A histidine on one of the helices of a HEPN domain protein from Methanobrevibacter marked the site studied here. Its neighbours included an exposed methionine, several aliphatic side chains and many acidic ones. The binder was a 68-residue minibinder that faced this surface with two helices.

Target sequence: MNMDEVNGYMDLAVEELSMAQILFDAGKYRGSVTHSYYAMFDAAKALLLMHDFVSKKHDTILTQFSKDYVLEDDFSQDIYQHYSDAKKLRRKSSYDFTVNFNKQEALDCLVHAEEFIAEARRFL

Starting binder sequence: QEERKKELEAEIDVIKALLQILQAEYRAIRQSGDKSEAAKAERQQLAAQAKALVEQNRQVRKELEAAQ

All structures and outcomes below were computed from models of the binding interface, and none was measured. Each trial made two mutations in the parent, the best design up to that point.

Trial 1 changed K to N at position 16 and Y to R at position 26, and the predicted effect was negative. On the binder's first helix, K16 had only grazed target K28, whereas Y26 had lain against target E15, E16, M19 and H35 and hydrogen-bonded to E15. The variant could not be placed reliably. Arginine might seem suited to the glutamates, but it probably replaced the ring's broad surface poorly.

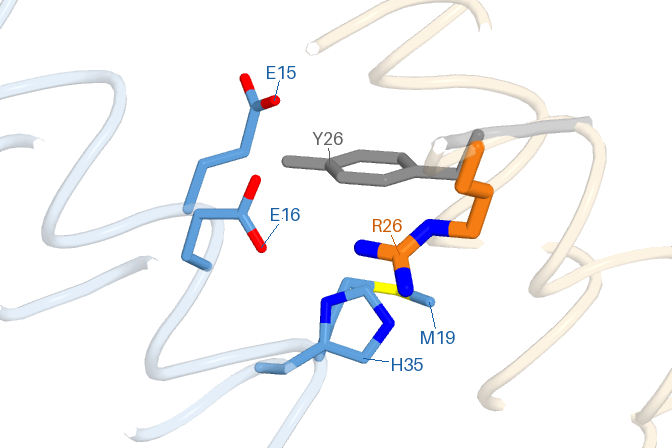
Y to R at position 26, overlaid on the parent's pose near target E15, E16, M19 and H35, with the old side chain gray, the new one orange and target residues blue. The close-ups each come from a single predicted structure, whose polar contacts are dashed; only those that persist from model to model count as bonds in the text.

Trial 2, K to H at position 35 with R to I at position 61, left predicted binding essentially unchanged. The binder's loop residue K35 gave up a salt bridge to target E5, and histidine merely brushed target Y9 and L12. Position 61 made no lasting contact in either form. The bridge therefore appeared dispensable.

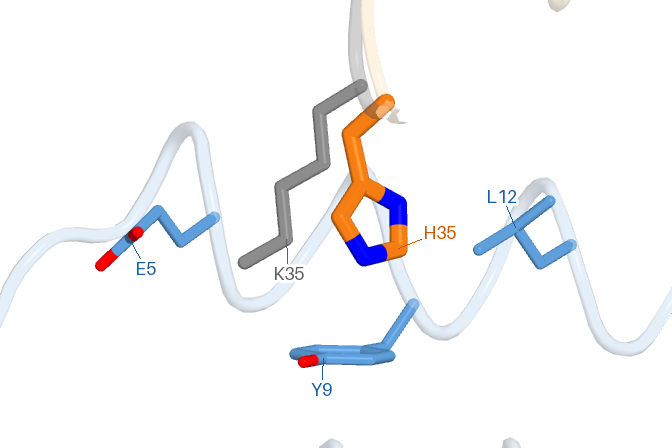
K to H at position 35, with target E5, Y9 and L12.

In trial 3, A to V at position 50 and V to F at position 54 gave a design expected to be a much weaker binder. On the second helix, A50 had lightly touched target I22, and V54 had rested on target I22 and D25. No dependable pose emerged, and the added bulk may have held this helix away from the target.

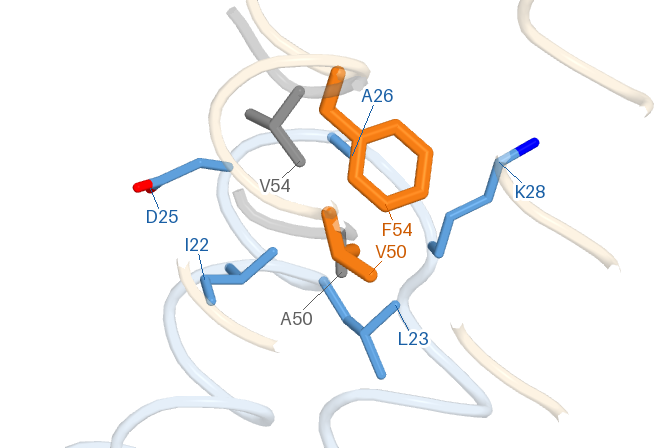
V to F at position 54 and A to V at position 50, with target I22, L23, D25, A26 and K28.

Trial 4 combined Y to H at position 26 with R to E at position 61 and was far inferior by the score. Its binding mode was uncertain. Since binder R61 had no persistent contact, suspicion fell on position 26, where a smaller, more polar ring would probably cover target M19 and H35 less well.

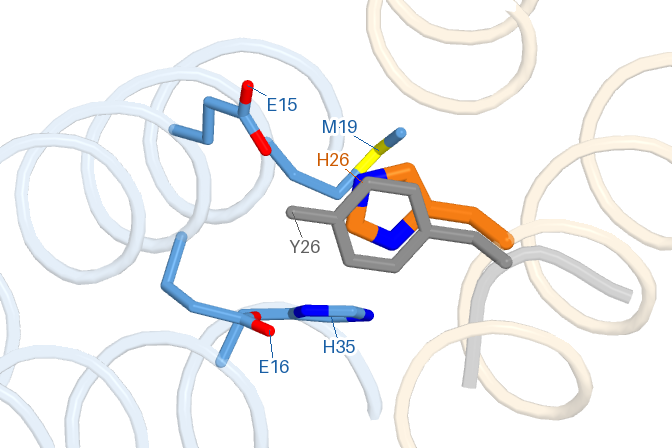
Y to H at position 26, with target E15, E16, M19 and H35.

The mutations of trial 5, K to T at position 35 and A to I at position 50, were predicted to impair binding severely. The model found no convincing placement. Losing the bridge to target E5 had been tolerated in trial 2, so crowding of target I22 by a branched residue at position 50 was the likelier cause.

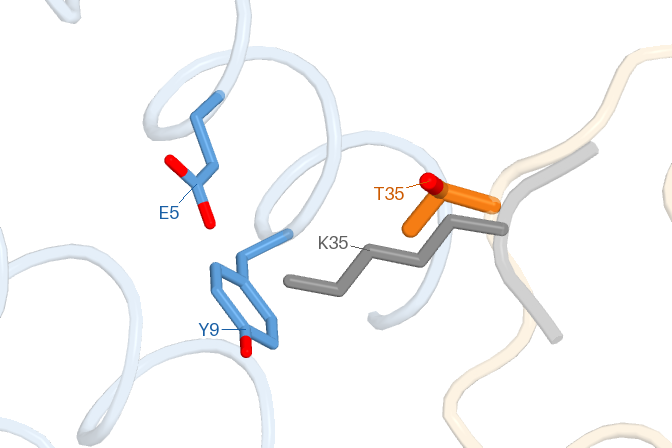
K to T at position 35, overlaid on the parent's pose, with target E5 and Y9.

For trial 6, R to L at position 30 and K to R at position 35, the predicted effect was strongly negative. Binder R30 had lain along target L12 and formed salt bridges with target E16 and D42. The new pose was unreliable, but leucine could not pair with those acids, whereas the loop mutation preserved its charge.

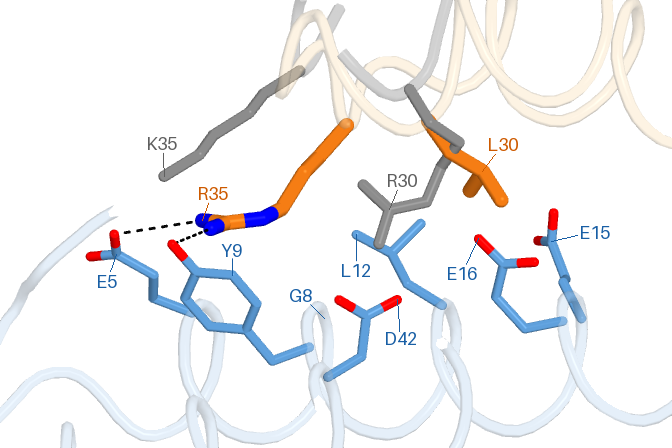
R to L at position 30 and K to R at position 35, with target E5, G8, Y9, L12, E15, E16 and D42.

Trial 7 changed Q to F at position 20 and R to F at position 43, and a far weaker binder was expected. Binder Q20 had just reached target K28, while R43, on the second helix, had leaned on target E15 and paired with its charge. No clear pose was obtained, plausibly because phenylalanine left that carboxylate without its partner.

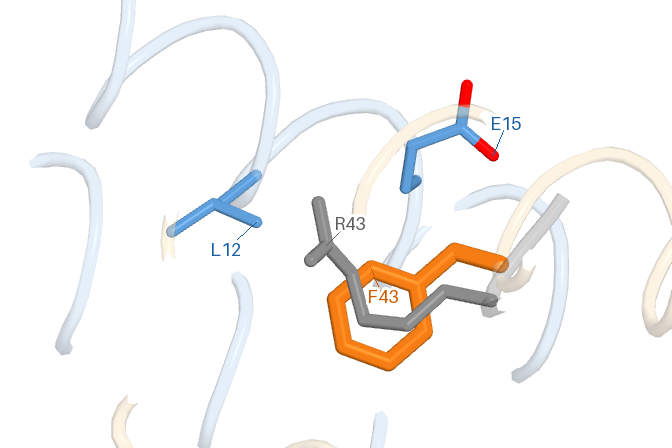
R to F at position 43, with target L12 and E15.

With Q to L at position 23 and R to N at position 43, trial 8 was markedly inferior by the score. Binder Q23 had sat against target L23 and H35, hydrogen-bonding to the histidine. Leucine could not make that bond, nor asparagine the salt bridge to target E15, and either loss might explain why the complex was poorly defined.

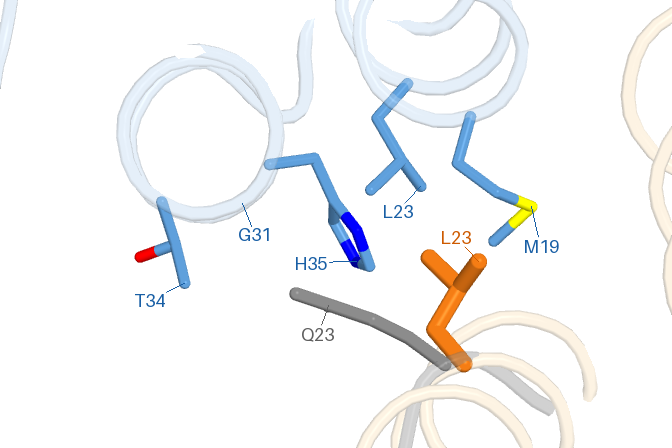
Q to L at position 23, overlaid on the parent's pose, with target M19, L23, G31, T34 and H35.

Trial 9 paired Q to M at position 20 with Y to V at position 26 and was predicted to impair binding greatly. The binder's position was unresolved. Although Q20's faint contact with target K28 was also at stake, the simpler inference was that valine was too short to span the surface from target E15 to H35.

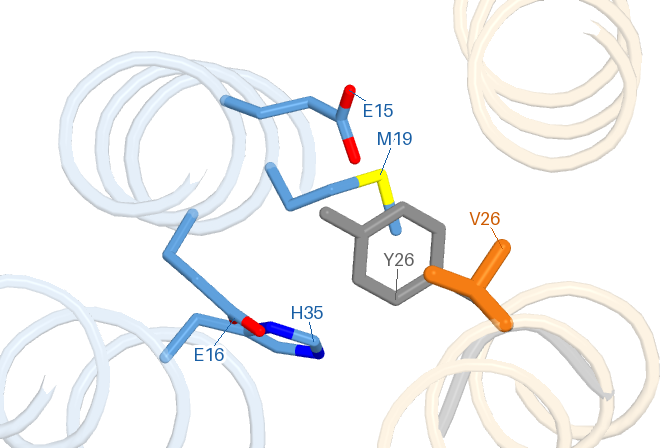
Y to V at position 26, overlaid on the parent's pose, with target E15, E16, M19 and H35.

In trial 10, L to I at position 19 and R to L at position 43 had a large negative predicted effect. Binder L19 had only skimmed target A26, and the variant yielded no trustworthy pose. Aromatic, polar and aliphatic replacements of R43 had now all accompanied losses, suggesting that its charge mattered beside target E15.

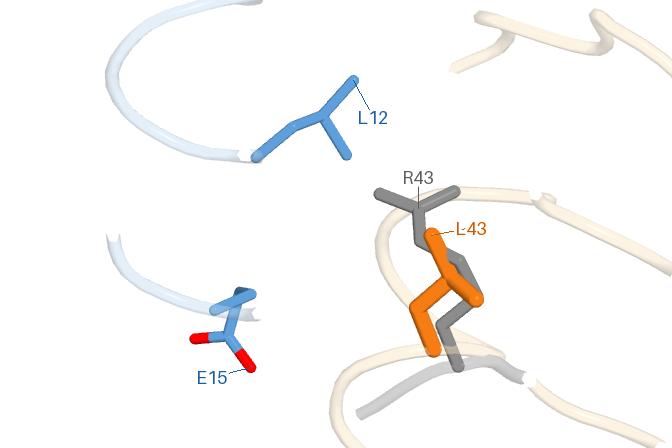
R to L at position 43, with target L12 and E15.

Trial 11 introduced K to L at position 16 and A to G at position 50, and the result was expected to be a much stronger binder. Where lysine had grazed target K28, leucine settled against it, presumably using its hydrocarbon stem while removing a like charge. G50, like alanine, only lightly touched target I22, but may have eased a tight fit. Their contributions could not be separated, and both were carried into the new parent.

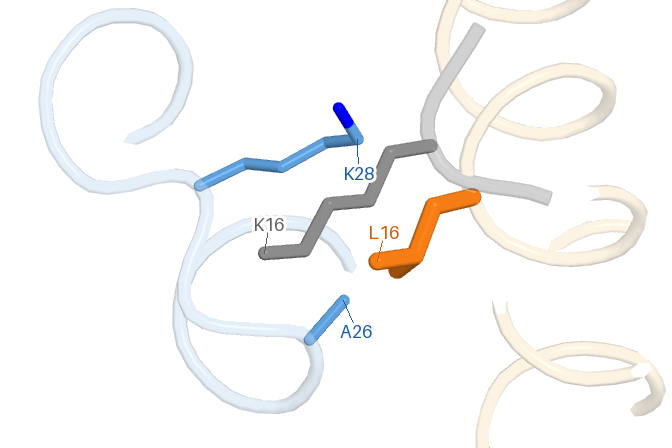
K to L at position 16, with target A26 and K28.

Trial 12, L to V at position 16 and L to V at position 22, was far inferior to this parent by the score. V16 scarcely reached target K28, V22 lost leucine's slight contact with target M19, and binder L19 no longer rested on K28. The shorter side chains apparently could not fill the gap.

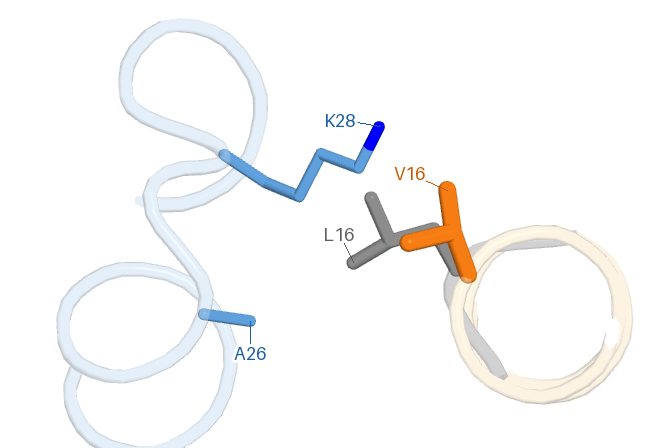
L to V at position 16, with target A26 and K28.

Changing L to I at position 16 and R to Q at position 58, in trial 13, was predicted to impair binding. I16 lay against target A26 instead of K28, where binder Q20 gained contact and binder L19 lost it. Position 58 brushed target D25 in both forms. Leucine's shape seemed to matter, although the lost positive charge near D25 could have contributed.

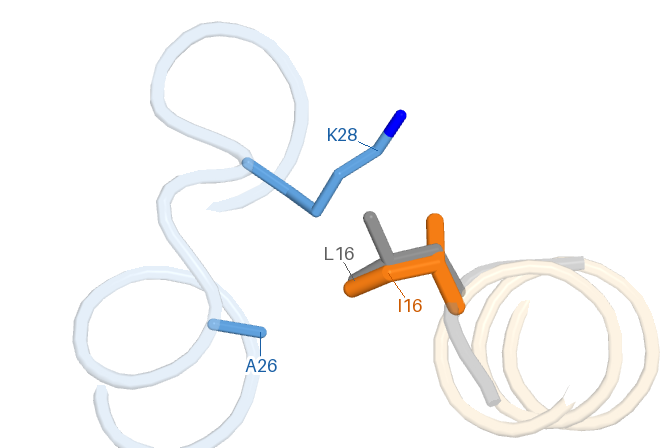
L to I at position 16, with target A26 and K28.

Trial 14 changed I to T at position 21 and Q to D at position 23, and the predicted effect was positive. Position 21 stayed clear of the target. D23 kept glutamine's contacts with target L23 and H35, including the hydrogen bond, while binder L19 left target K28. The contacts did not explain the gain, though a carboxylate might accept the histidine's hydrogen bond more strongly. This variant became the parent.

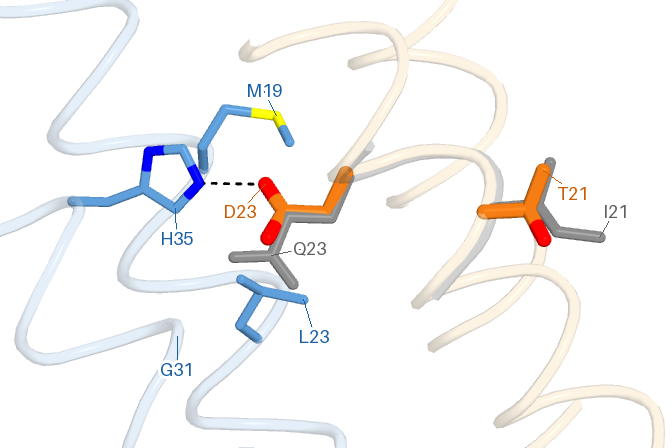
Q to D at position 23 and I to T at position 21, with target M19, L23, G31 and H35.

In trial 15, E to K at position 25 and R to F at position 58 made no appreciable difference to the score, and neither was retained. Neither binder position engaged the target consistently before or after, which probably explained the tolerance of such different chemistry.

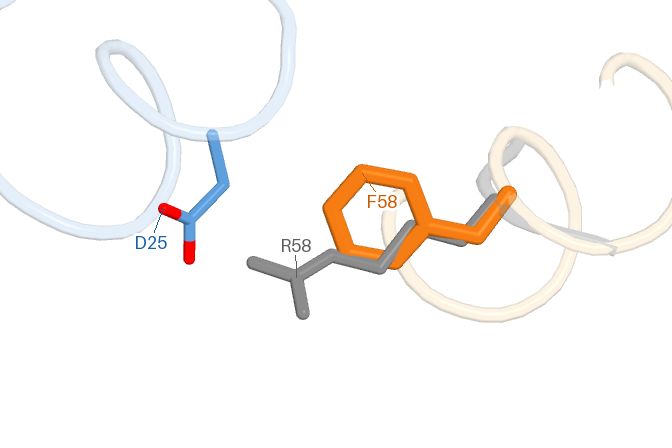
R to F at position 58, with target D25.

Trial 16 combined R to K at position 27 with R to E at position 30, and was expected to be a far weaker binder. Binder R27 had rested on target H35, and R30 had bridged target E16 and D42. The pose became uncertain, most plausibly because glutamate brought a negative charge to those acids.

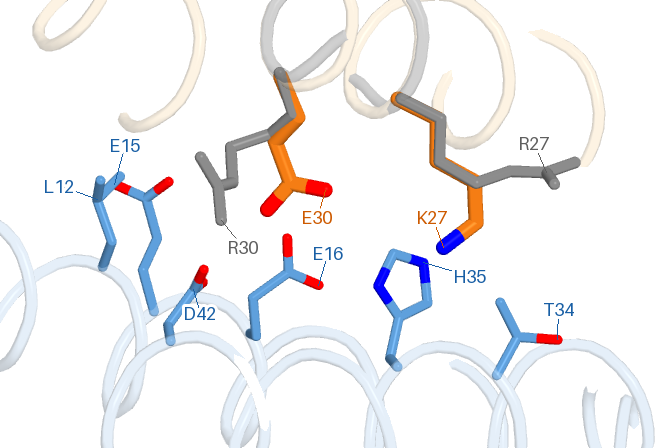
R to E at position 30 and R to K at position 27, overlaid on the parent's pose, with target L12, E15, E16, T34, H35 and D42.

The mutations of trial 17, Y to F at position 26 and A to V at position 47, were predicted to improve binding. F26 lost the hydrogen bond to target E15 but still covered E15, E16, M19 and H35, so the ring seemed more important than its hydroxyl. On the second helix, A47 had skimmed target M19 and I22, whereas V47 pressed on S18 and M19. Binder L22 and D23 also closed on M19, and R30 reached target Y38. Fuller burial of the methionine was a plausible reason, and both mutations passed into the parent.

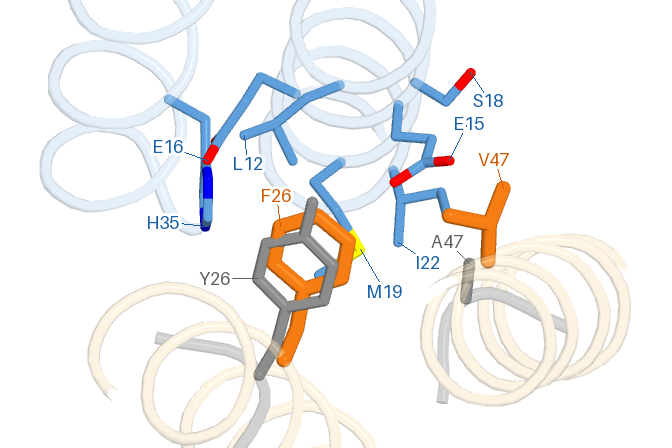
Y to F at position 26 and A to V at position 47, with target L12, E15, E16, S18, M19, I22 and H35.

Trial 18, E to L at position 11 with K to Q at position 51, was level with the parent by the score and was not adopted. Binder position 11 remained out of contact, and Q51 lay on target I22 as lysine had, suggesting that this contact needed no charge. Binder R30 lost touch with target L12 at no evident net cost.

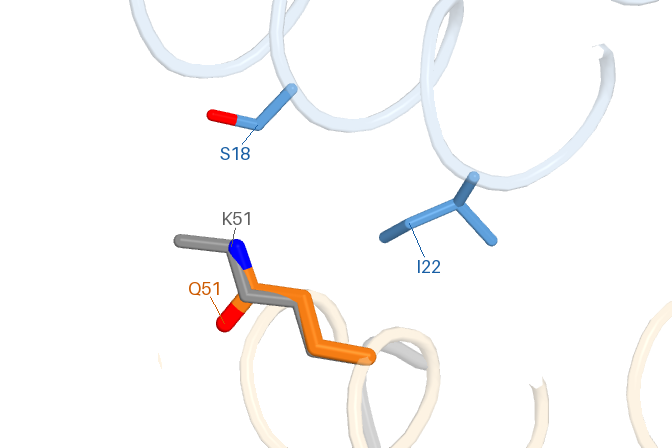
K to Q at position 51, with target S18 and I22.

In trial 19, F to L at position 26 and K to Y at position 51 had a strongly negative predicted effect. Y51 kept target I22 and added packing and a hydrogen bond at S18, but L26 retained only target M19. Binder D23, R30 and K40 also lost packing against target H35, Y38 and D11, respectively. The missing ring had probably loosened the wider interface, although the bulky tyrosine might have shifted it too.

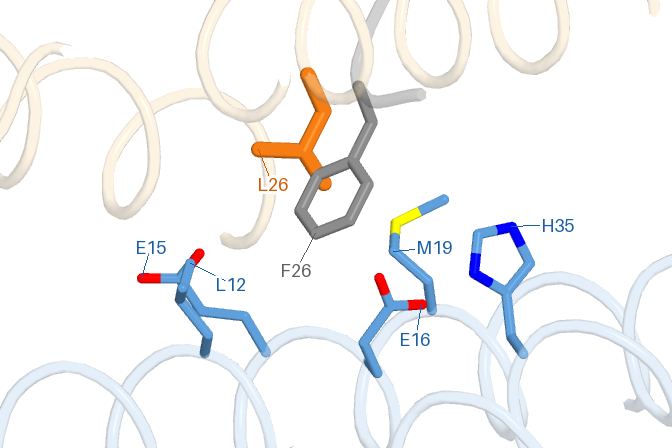
F to L at position 26, with target L12, E15, E16, M19 and H35.

The best design was thus that of trial 17, which carried L16, T21, D23, F26, V47 and G50. It had a confidently modelled interface and was expected to be a much stronger binder than the starting design.

Final binder sequence: QEERKKELEAEIDVILALLQTLDAEFRAIRQSGDKSEAAKAERQQLVAQGKALVEQNRQVRKELEAAQ

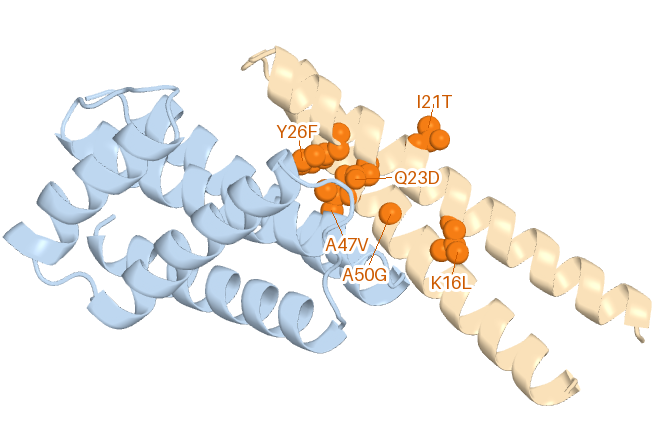
The final complex, with the target pale blue, the binder pale orange and side chains that differ from the start as orange spheres.

Because mutations came in pairs, the preferences at single positions remained inferences. The predictions favored a nonpolar collar around target M19, built on a six-membered aromatic ring at binder position 26 and supported by L22 and V47. Beside it they favored a hydrogen-bonding residue, preferably aspartate, at position 23 for target H35. The acidic patch was best met by arginine at position 30, for target E16 and D42 despite the nearby target K45, and at position 43, for E15, with binder K40 adding a bridge to target D11. At the other end, they favored leucine at position 16 against target K28, and glycine at position 50 with valine at position 54 near target I22.

The changes to avoid, by these predictions, were replacing the ring with an aliphatic or more polar side chain, removing either arginine's charge, putting a β-branched residue at position 16, and adding bulk at positions 50 and 54. The loop's salt bridge and the charge at position 51 appeared optional.